The surface we are looking at belongs to a cupin domain-containing protein from Bacillaceae. It brings together a short acidic helix, stretches of strand carrying another glutamate, and loops that offer histidine, proline and phenylalanine side chains to pack against.

Here is the target: MTIKKAEESQTFNDARFTKNILFKEEGTTAFILNFLPGQTLPPHPHPGAHVYLFVMEGSGICTIDNEKHDISAKDVIHCEDKQILSVENNGHAPLSIYVVLAKKS

And here is the starting binder, a nanobody: QVQLQESGGGLVQAGGSLRLSCAGSGRLSDFYAVAWFRQAPGKEREFVSSIKWRLGTTVYRDSVKGRFTIARDNAANAVYLQMNSLKPEDTAVYYCAASSGFSRFDYWGQGTQVTVSS

In silico complex, binder last:
């Protein structure tokens, strides 16, 4: 059993978003993405993996296959491996998202 | 309802220090988080630092980490921003803001001017 305090992985960089890995196991990776206002995660797929996102704090725009969705704290999002995902912090406050990549069986 | 008021701004030479204070008309401990933002002329308002009231956890933007310290004081019903090793690029209006939830800051002060001369 391993316990980590998520707030210790809420670190921010002025130039670009941060990615802090919490757990890396066979077939799964769990991490926190952190965005200052204006920062983005570029559009991309995750071949062979389901993507699960939980918005910890803040708000932003999540785009899946060119469809934009407003997201905010407590939202849970699922993205299929072939869908094109991007994230933008278009708000005024820091945005932190917990992410799990789960390899498809 | 809750009004936030900043104080402690002023003119200071580069390398100097200032301490900003944020007071509330109501209990700041009722908020999830209190934060400092700043806005320089011609620029967008930017996040500086925050503290979660109950947990005491702090967040800093990279450019102020190690120079600025945010702290809360339950007895004084206040949040402070200690600003050390000030640089001309720290010149801005500093705003205190509070959040009752996890998504955004809904309560804002009027701001206090900080000017750092070379």
């Amino acid at each position: 059993m391993t316990i980590k305090k998520a707030e210790e992985s809420q670190t921010f960089n002025d130039a670009r978003f941060t990615k802090n890995i919490l757990f890396k196991e066979e077939g799964t990776t769990a991490f926190i993405l952190n965005f200052l206002p204006g920062q983005t995660l570029p559009p991309h797929p995750h071949p062979g993996a389901h993507v699960y996102l939980f918005v910890m704090e803040g708000s932003g725009i999540c785009t899946i296959d060119n469809e934009k969705h407003d997201i905010s704290a407590k939202d849970v999002i699922h993205c299929e491996d072939k869908q094109i995902l991007s994230v933008e912090n278009n708000g005024h406050a820091p945005l932190s998202i917990y992410v799990v990549l789960a390899k498809k069986s | 309802q809750v009004q936030l008021q900043e104080s402690g701004g002023g003119l200071v030479q580069a390398g100097g220090s200032l301490r900003l204070s944020c007071a509330g008309s109501g209990r700041l401990s009722d908020f999830y988080a209190v934060a400092w933002f700043r806005q320089a002329p011609g620029k967008e308002r930017e996040f500086v630092s925050s503290i979660k009231w109950r947990l005491g956890t702090t967040v800093y933007r990279d450019s102020v980490k190690g120079r600025f310290t945010i702290a809360r004081d339950n007895a004084a019903n206040a949040v402070y921003l200690q600003m050390n090793s000030l640089k001309p690029e720290d010149t801005a209006v500093y705003y205190c803001a509070a959040s009752s939830g996890f998504s955004r800051f809904d309560y804002w002060g009027q701001g206090t001017q900080v000017t750092v001369s070379s």

Residues are numbered sequentially along each chain, without an antibody scheme. All structures and binding effects here are computed predictions, with no experimental measurements behind them.

At the outset, the binder's Y32 in CDR1 and K52 in CDR2 converge on target E57, while CDR3 meets target G58, A73 and H92. The framework takes part too: F37, F47 and W108 lie against target H92 or P94, and binder residues 61 to 63 engage the loop around target D14. Each step is compared with the reference, the best design so far.

## Step 1: F102R

F102R, in CDR3, is predicted to improve binding and becomes the reference. Both residues make a backbone-to-backbone hydrogen bond with target G58, but where phenylalanine rests on target K74, arginine lies against target E57. A positive side chain may suit that acidic neighbour, though no salt bridge appears.

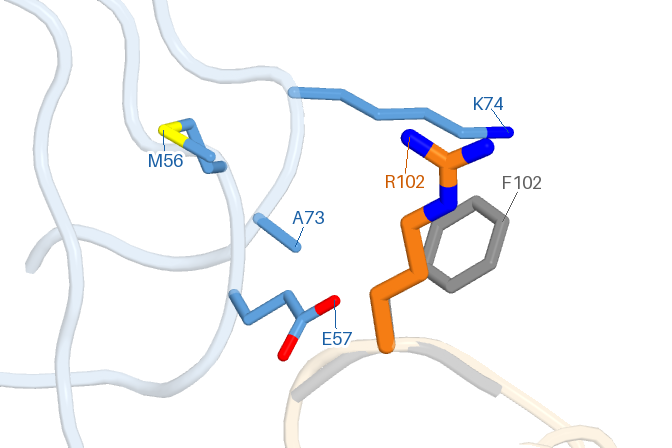
F102R beside target M56, E57, A73 and K74, with the old side chain gray, the new one orange and target residues blue. In every panel, a dashed line is a polar contact in that particular model; some don't hold up in repeat predictions, and the text doesn't count them.

## Step 2: Y32N

With Y32N, the nanobody is predicted to bind far more weakly. Tyrosine both packs against target E57 and hydrogen-bonds to it. The variant cannot be placed reliably, so we can only infer that the shorter asparagine fails to replace the ring.

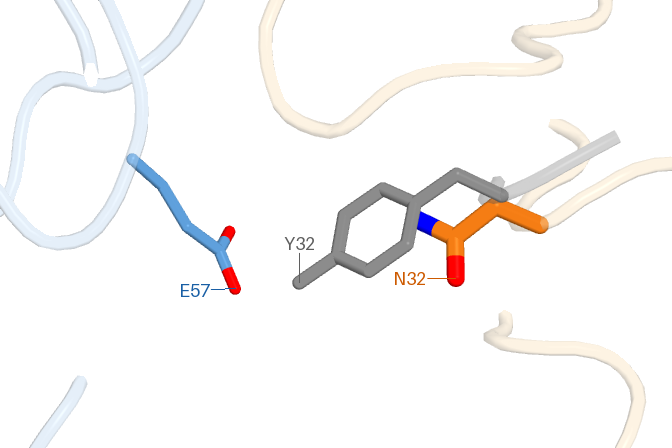
Y32N near target E57.

## Step 3: Y32D+S103R

The pair Y32D+S103R comes out far behind in the prediction. Aspartate would put a negative charge near target E57, and arginine replaces a CDR3 serine that hydrogen-bonds to the backbone of target A73. Repulsion and crowding are both plausible, but the binding geometry is uncertain and we cannot separate the two substitutions.

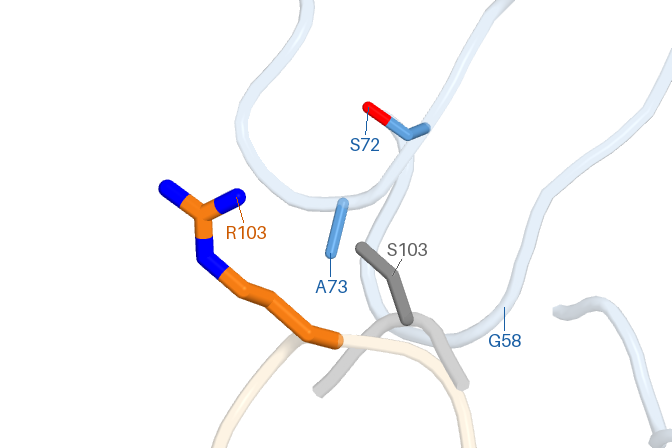
S103R with target G58, S72 and A73.

## Step 4: Y32S

Y32S is expected to be a much weaker binder. Serine keeps a hydroxyl, but probably lacks the reach and surface that tyrosine offers target E57. No dependable arrangement emerges, and the reference keeps its tyrosine.

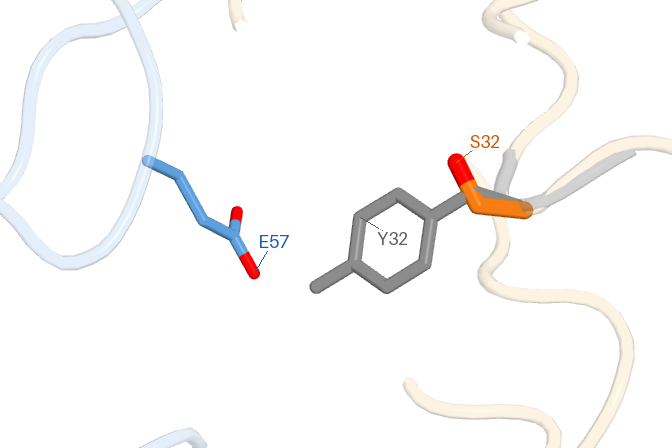
Y32S near target E57, with the variant laid onto the earlier design's pose.

## Step 5: Y32K+F105W

Together, Y32K+F105W are predicted to impair binding severely. In the reference, F105 of CDR3 packs against target H92 and A93, and its backbone hydrogen-bonds to that histidine. Tryptophan may be too bulky there, or lysine, despite complementing target E57 in charge, may be a poor substitute for a ring. Without a trustworthy structure, the cause stays open.

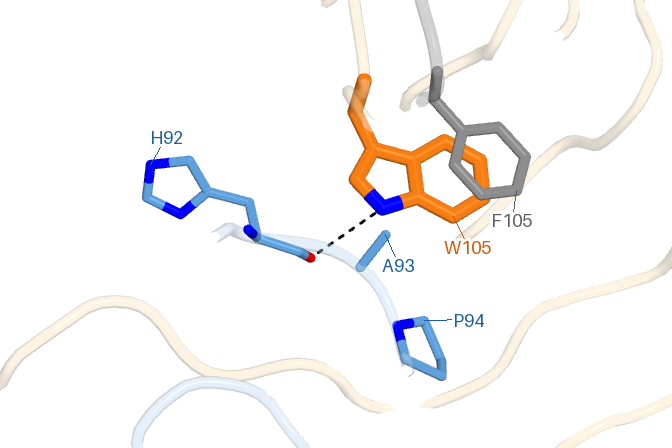
F105W beside target H92, A93 and P94.

## Step 6: S103G

S103G falls far behind in the prediction. Serine's hydrogen bond to the backbone of target A73 disappears, and glycine only grazes target G58 and A73. Farther away, binder R61 leaves target L36, and binder D62 loses its backbone hydrogen bond to target D14. The serine may help seat the whole nanobody.

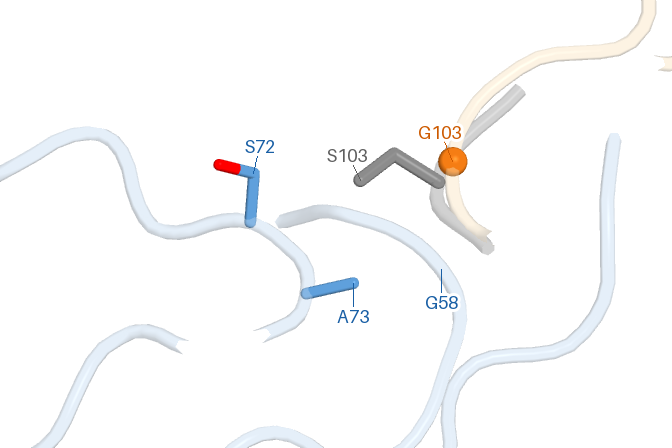
S103G with target G58, S72 and A73.

## Step 7: F105L

The F105L variant is predicted to bind more weakly. Leucine holds no lasting contact where phenylalanine covered target H92 and A93, and the nanobody shifts. Binder F37 and F47 pick up target P37, but binder K52, T57 and R61 lose contacts with target Q10, E7 and L36, respectively. A branched aliphatic group apparently cannot stand in for the flat ring.

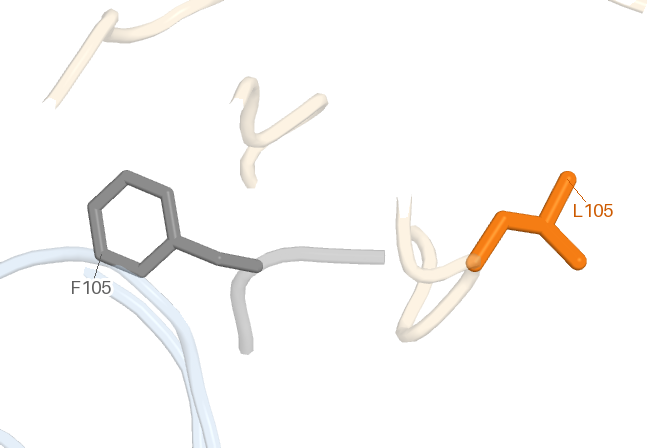
F105L, with the old binder laid onto the new pose and no target residue close enough to draw.

## Step 8: K52Y+R104S

We expect a far weaker binder from K52Y+R104S. In the reference, binder K52 forms salt bridges with target E7 and E57 and a hydrogen bond with target Q10, whereas binder R104 merely brushes target H92. Losing the lysine looks the likelier cause, but neither substitution is tested alone, and the variant's placement is unresolved.

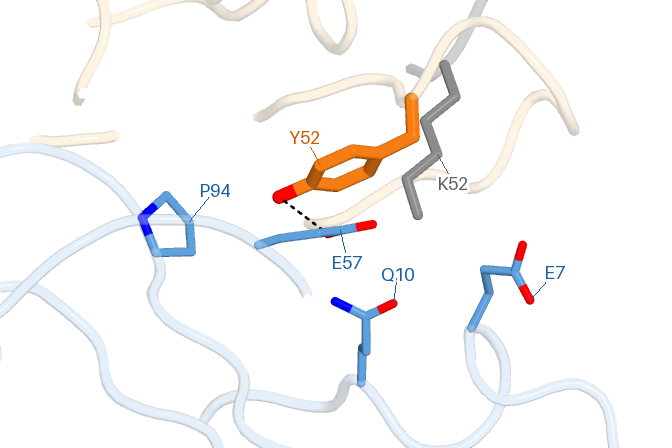
K52Y among target E7, Q10, E57 and P94.

## Step 9: F105Y

F105Y leaves predicted binding about the same. Tyrosine preserves both the packing against target H92 and A93 and the backbone hydrogen bond, so the shared ring seems to do the work. The reference still carries only F102R.

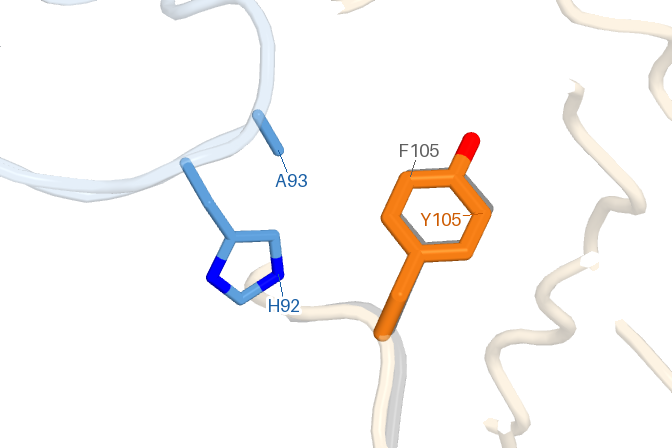
F105Y beside target H92 and A93.

## Step 10: T57F+V59Q

In CDR2, T57F+V59Q comes out ahead in the prediction, and both substitutions carry forward. The partners stay the same: binder position 57 lies against target E7, and binder position 59 against target F12. Binder K52 even loses its hydrogen bond to target Q10. Larger side chains may cover the surface better, but the contacts do not explain the gain or tell us which substitution supplies it.

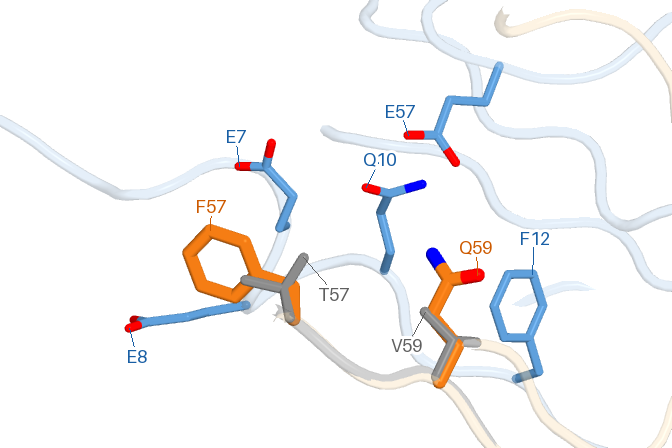
T57F+V59Q with target E7, E8, Q10, F12 and E57.

## Step 11: L55R

With L55R, also in CDR2, the design is predicted to bind more tightly and becomes the reference. Leucine has no consistent partner, while arginine packs against target E7 and forms a salt bridge, a natural match for the acidic helix. Nearby, binder K52 regains its hydrogen bond to target Q10, and binder F57 and Q59 add packing against target E8 and Q10, respectively. The whole loop may be settling into place.

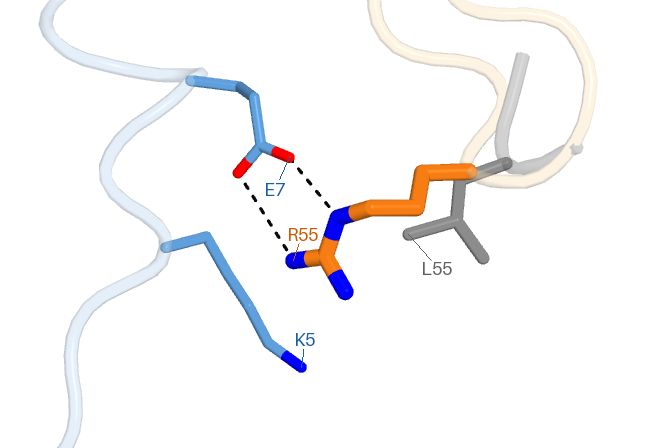
L55R near target K5 and E7.

## Step 12: F105Q

F105Q is predicted to impair binding greatly. A flexible polar amide replaces the ring that covers target H92 and A93, and no convincing complex results. Lost aromatic packing is the likely reason, and phenylalanine stays.

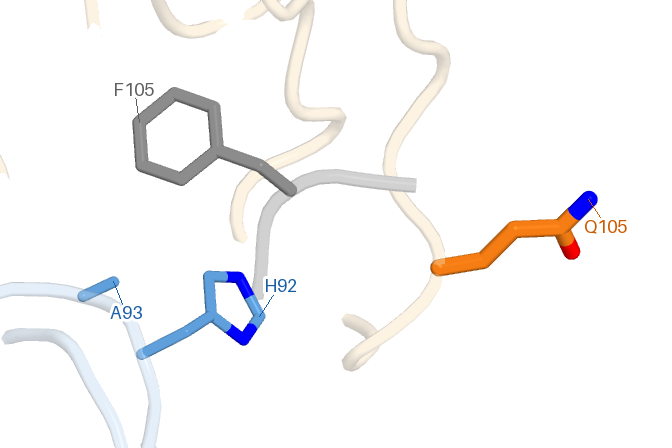
F105Q near target H92 and A93, with the variant laid onto the earlier design's pose.

## Step 13: F57K

The prediction puts F57K far behind the reference. Phenylalanine spreads across target K5, E7 and E8; lysine keeps the E7 packing and makes a salt bridge with E8. Meanwhile, binder K52 and Q59 both lose contacts with target Q10. Here a new charge pair seems worth less than a broad packing surface.

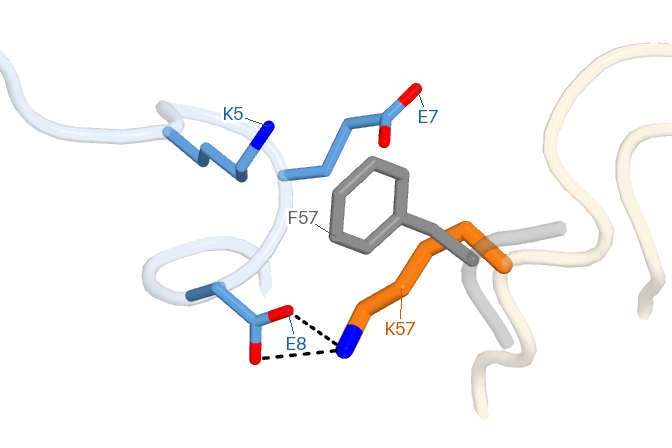
F57K beside target K5, E7 and E8.

## Step 14: Y32N

On the current reference, Y32N is again predicted to bind more weakly, though less drastically. Asparagine keeps neither of tyrosine's interactions with target E57. Binder D62 gains packing against target D14, but binder F37 loses target A93, and binder K52 its bond to target Q10. The remodelled CDR2 may cushion the loss.

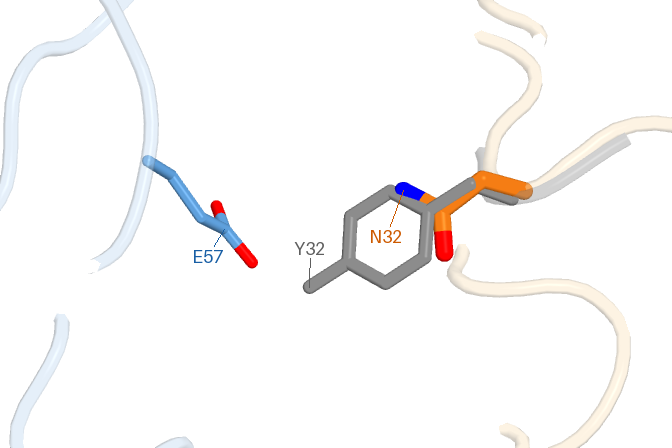
Y32N with target E57.

## Step 15: R102M

R102M comes out about level in the prediction, so arginine stays. Methionine keeps the backbone hydrogen bond with target G58 but gives up packing against target E57, and binder F37 slips off target A93. Positive charge therefore seems dispensable here, at least in this design, leaving the earlier gain over phenylalanine without a clear explanation.

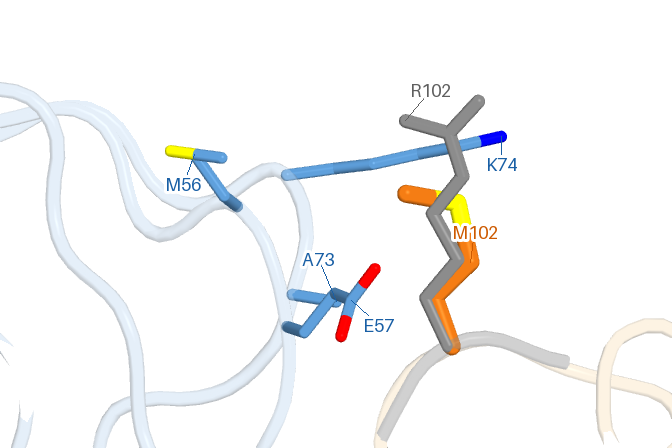
R102M beside target M56, E57, A73 and K74.

## Step 16: Y32F

Y32F is expected to bind about as well as the reference, which stays in place. Phenylalanine loses the hydrogen bond to target E57 yet still packs against it; binder F37 again loses target A93. Set beside asparagine and serine, this suggests that the ring matters much more than the hydroxyl.

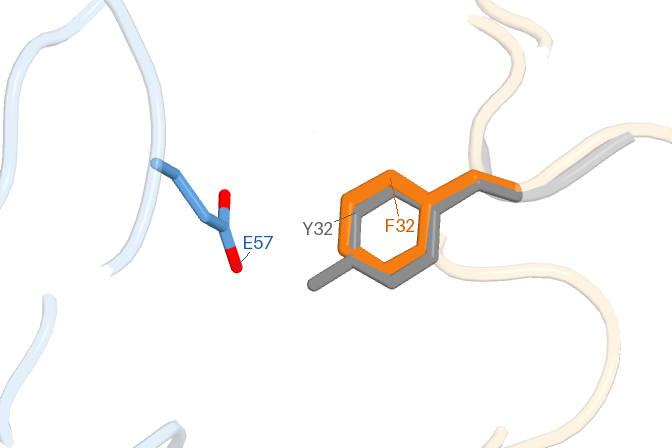
Y32F near target E57.

## What the predictions favor

The best design overall carries L55R+T57F+V59Q+F102R. It is predicted to bind far more tightly than the start, and its interface is modelled with confidence.

Here is its sequence: QVQLQESGGGLVQAGGSLRLSCAGSGRLSDFYAVAWFRQAPGKEREFVSSIKWRRGFTQYRDSVKGRFTIARDNAANAVYLQMNSLKPEDTAVYYCAASSGRSRFDYWGQGTQVTVSS

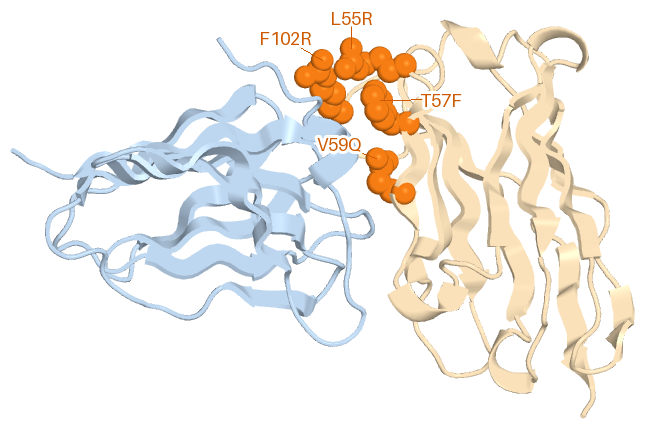
The whole final complex, with the target pale blue, the binder pale orange and side chains that differ from the start as orange spheres.

So what does this target want? The predictions favor a tyrosine or phenylalanine at binder position 32, against target E57, and another at binder position 105, against target H92 and A93. In CDR3 they also favor S103 bonding to the target's backbone, while position 102 accepts arginine or methionine and bonds through its own backbone.

In CDR2, the favored combination is positive charge at 52 and 55 facing the target's glutamates, with phenylalanine at 57 across the helix and glutamine at 59, although neither 52 nor 59 is varied alone. The framework contacts around target D14, H92 and P94 complete the interface but remain untested.

The predictions argue against non-aromatic residues at binder positions 32 and 105, glycine at 103, and trading the ring at 57 for lysine. On this acidic surface, added positive charge appears most useful where it creates a contact without sacrificing existing packing.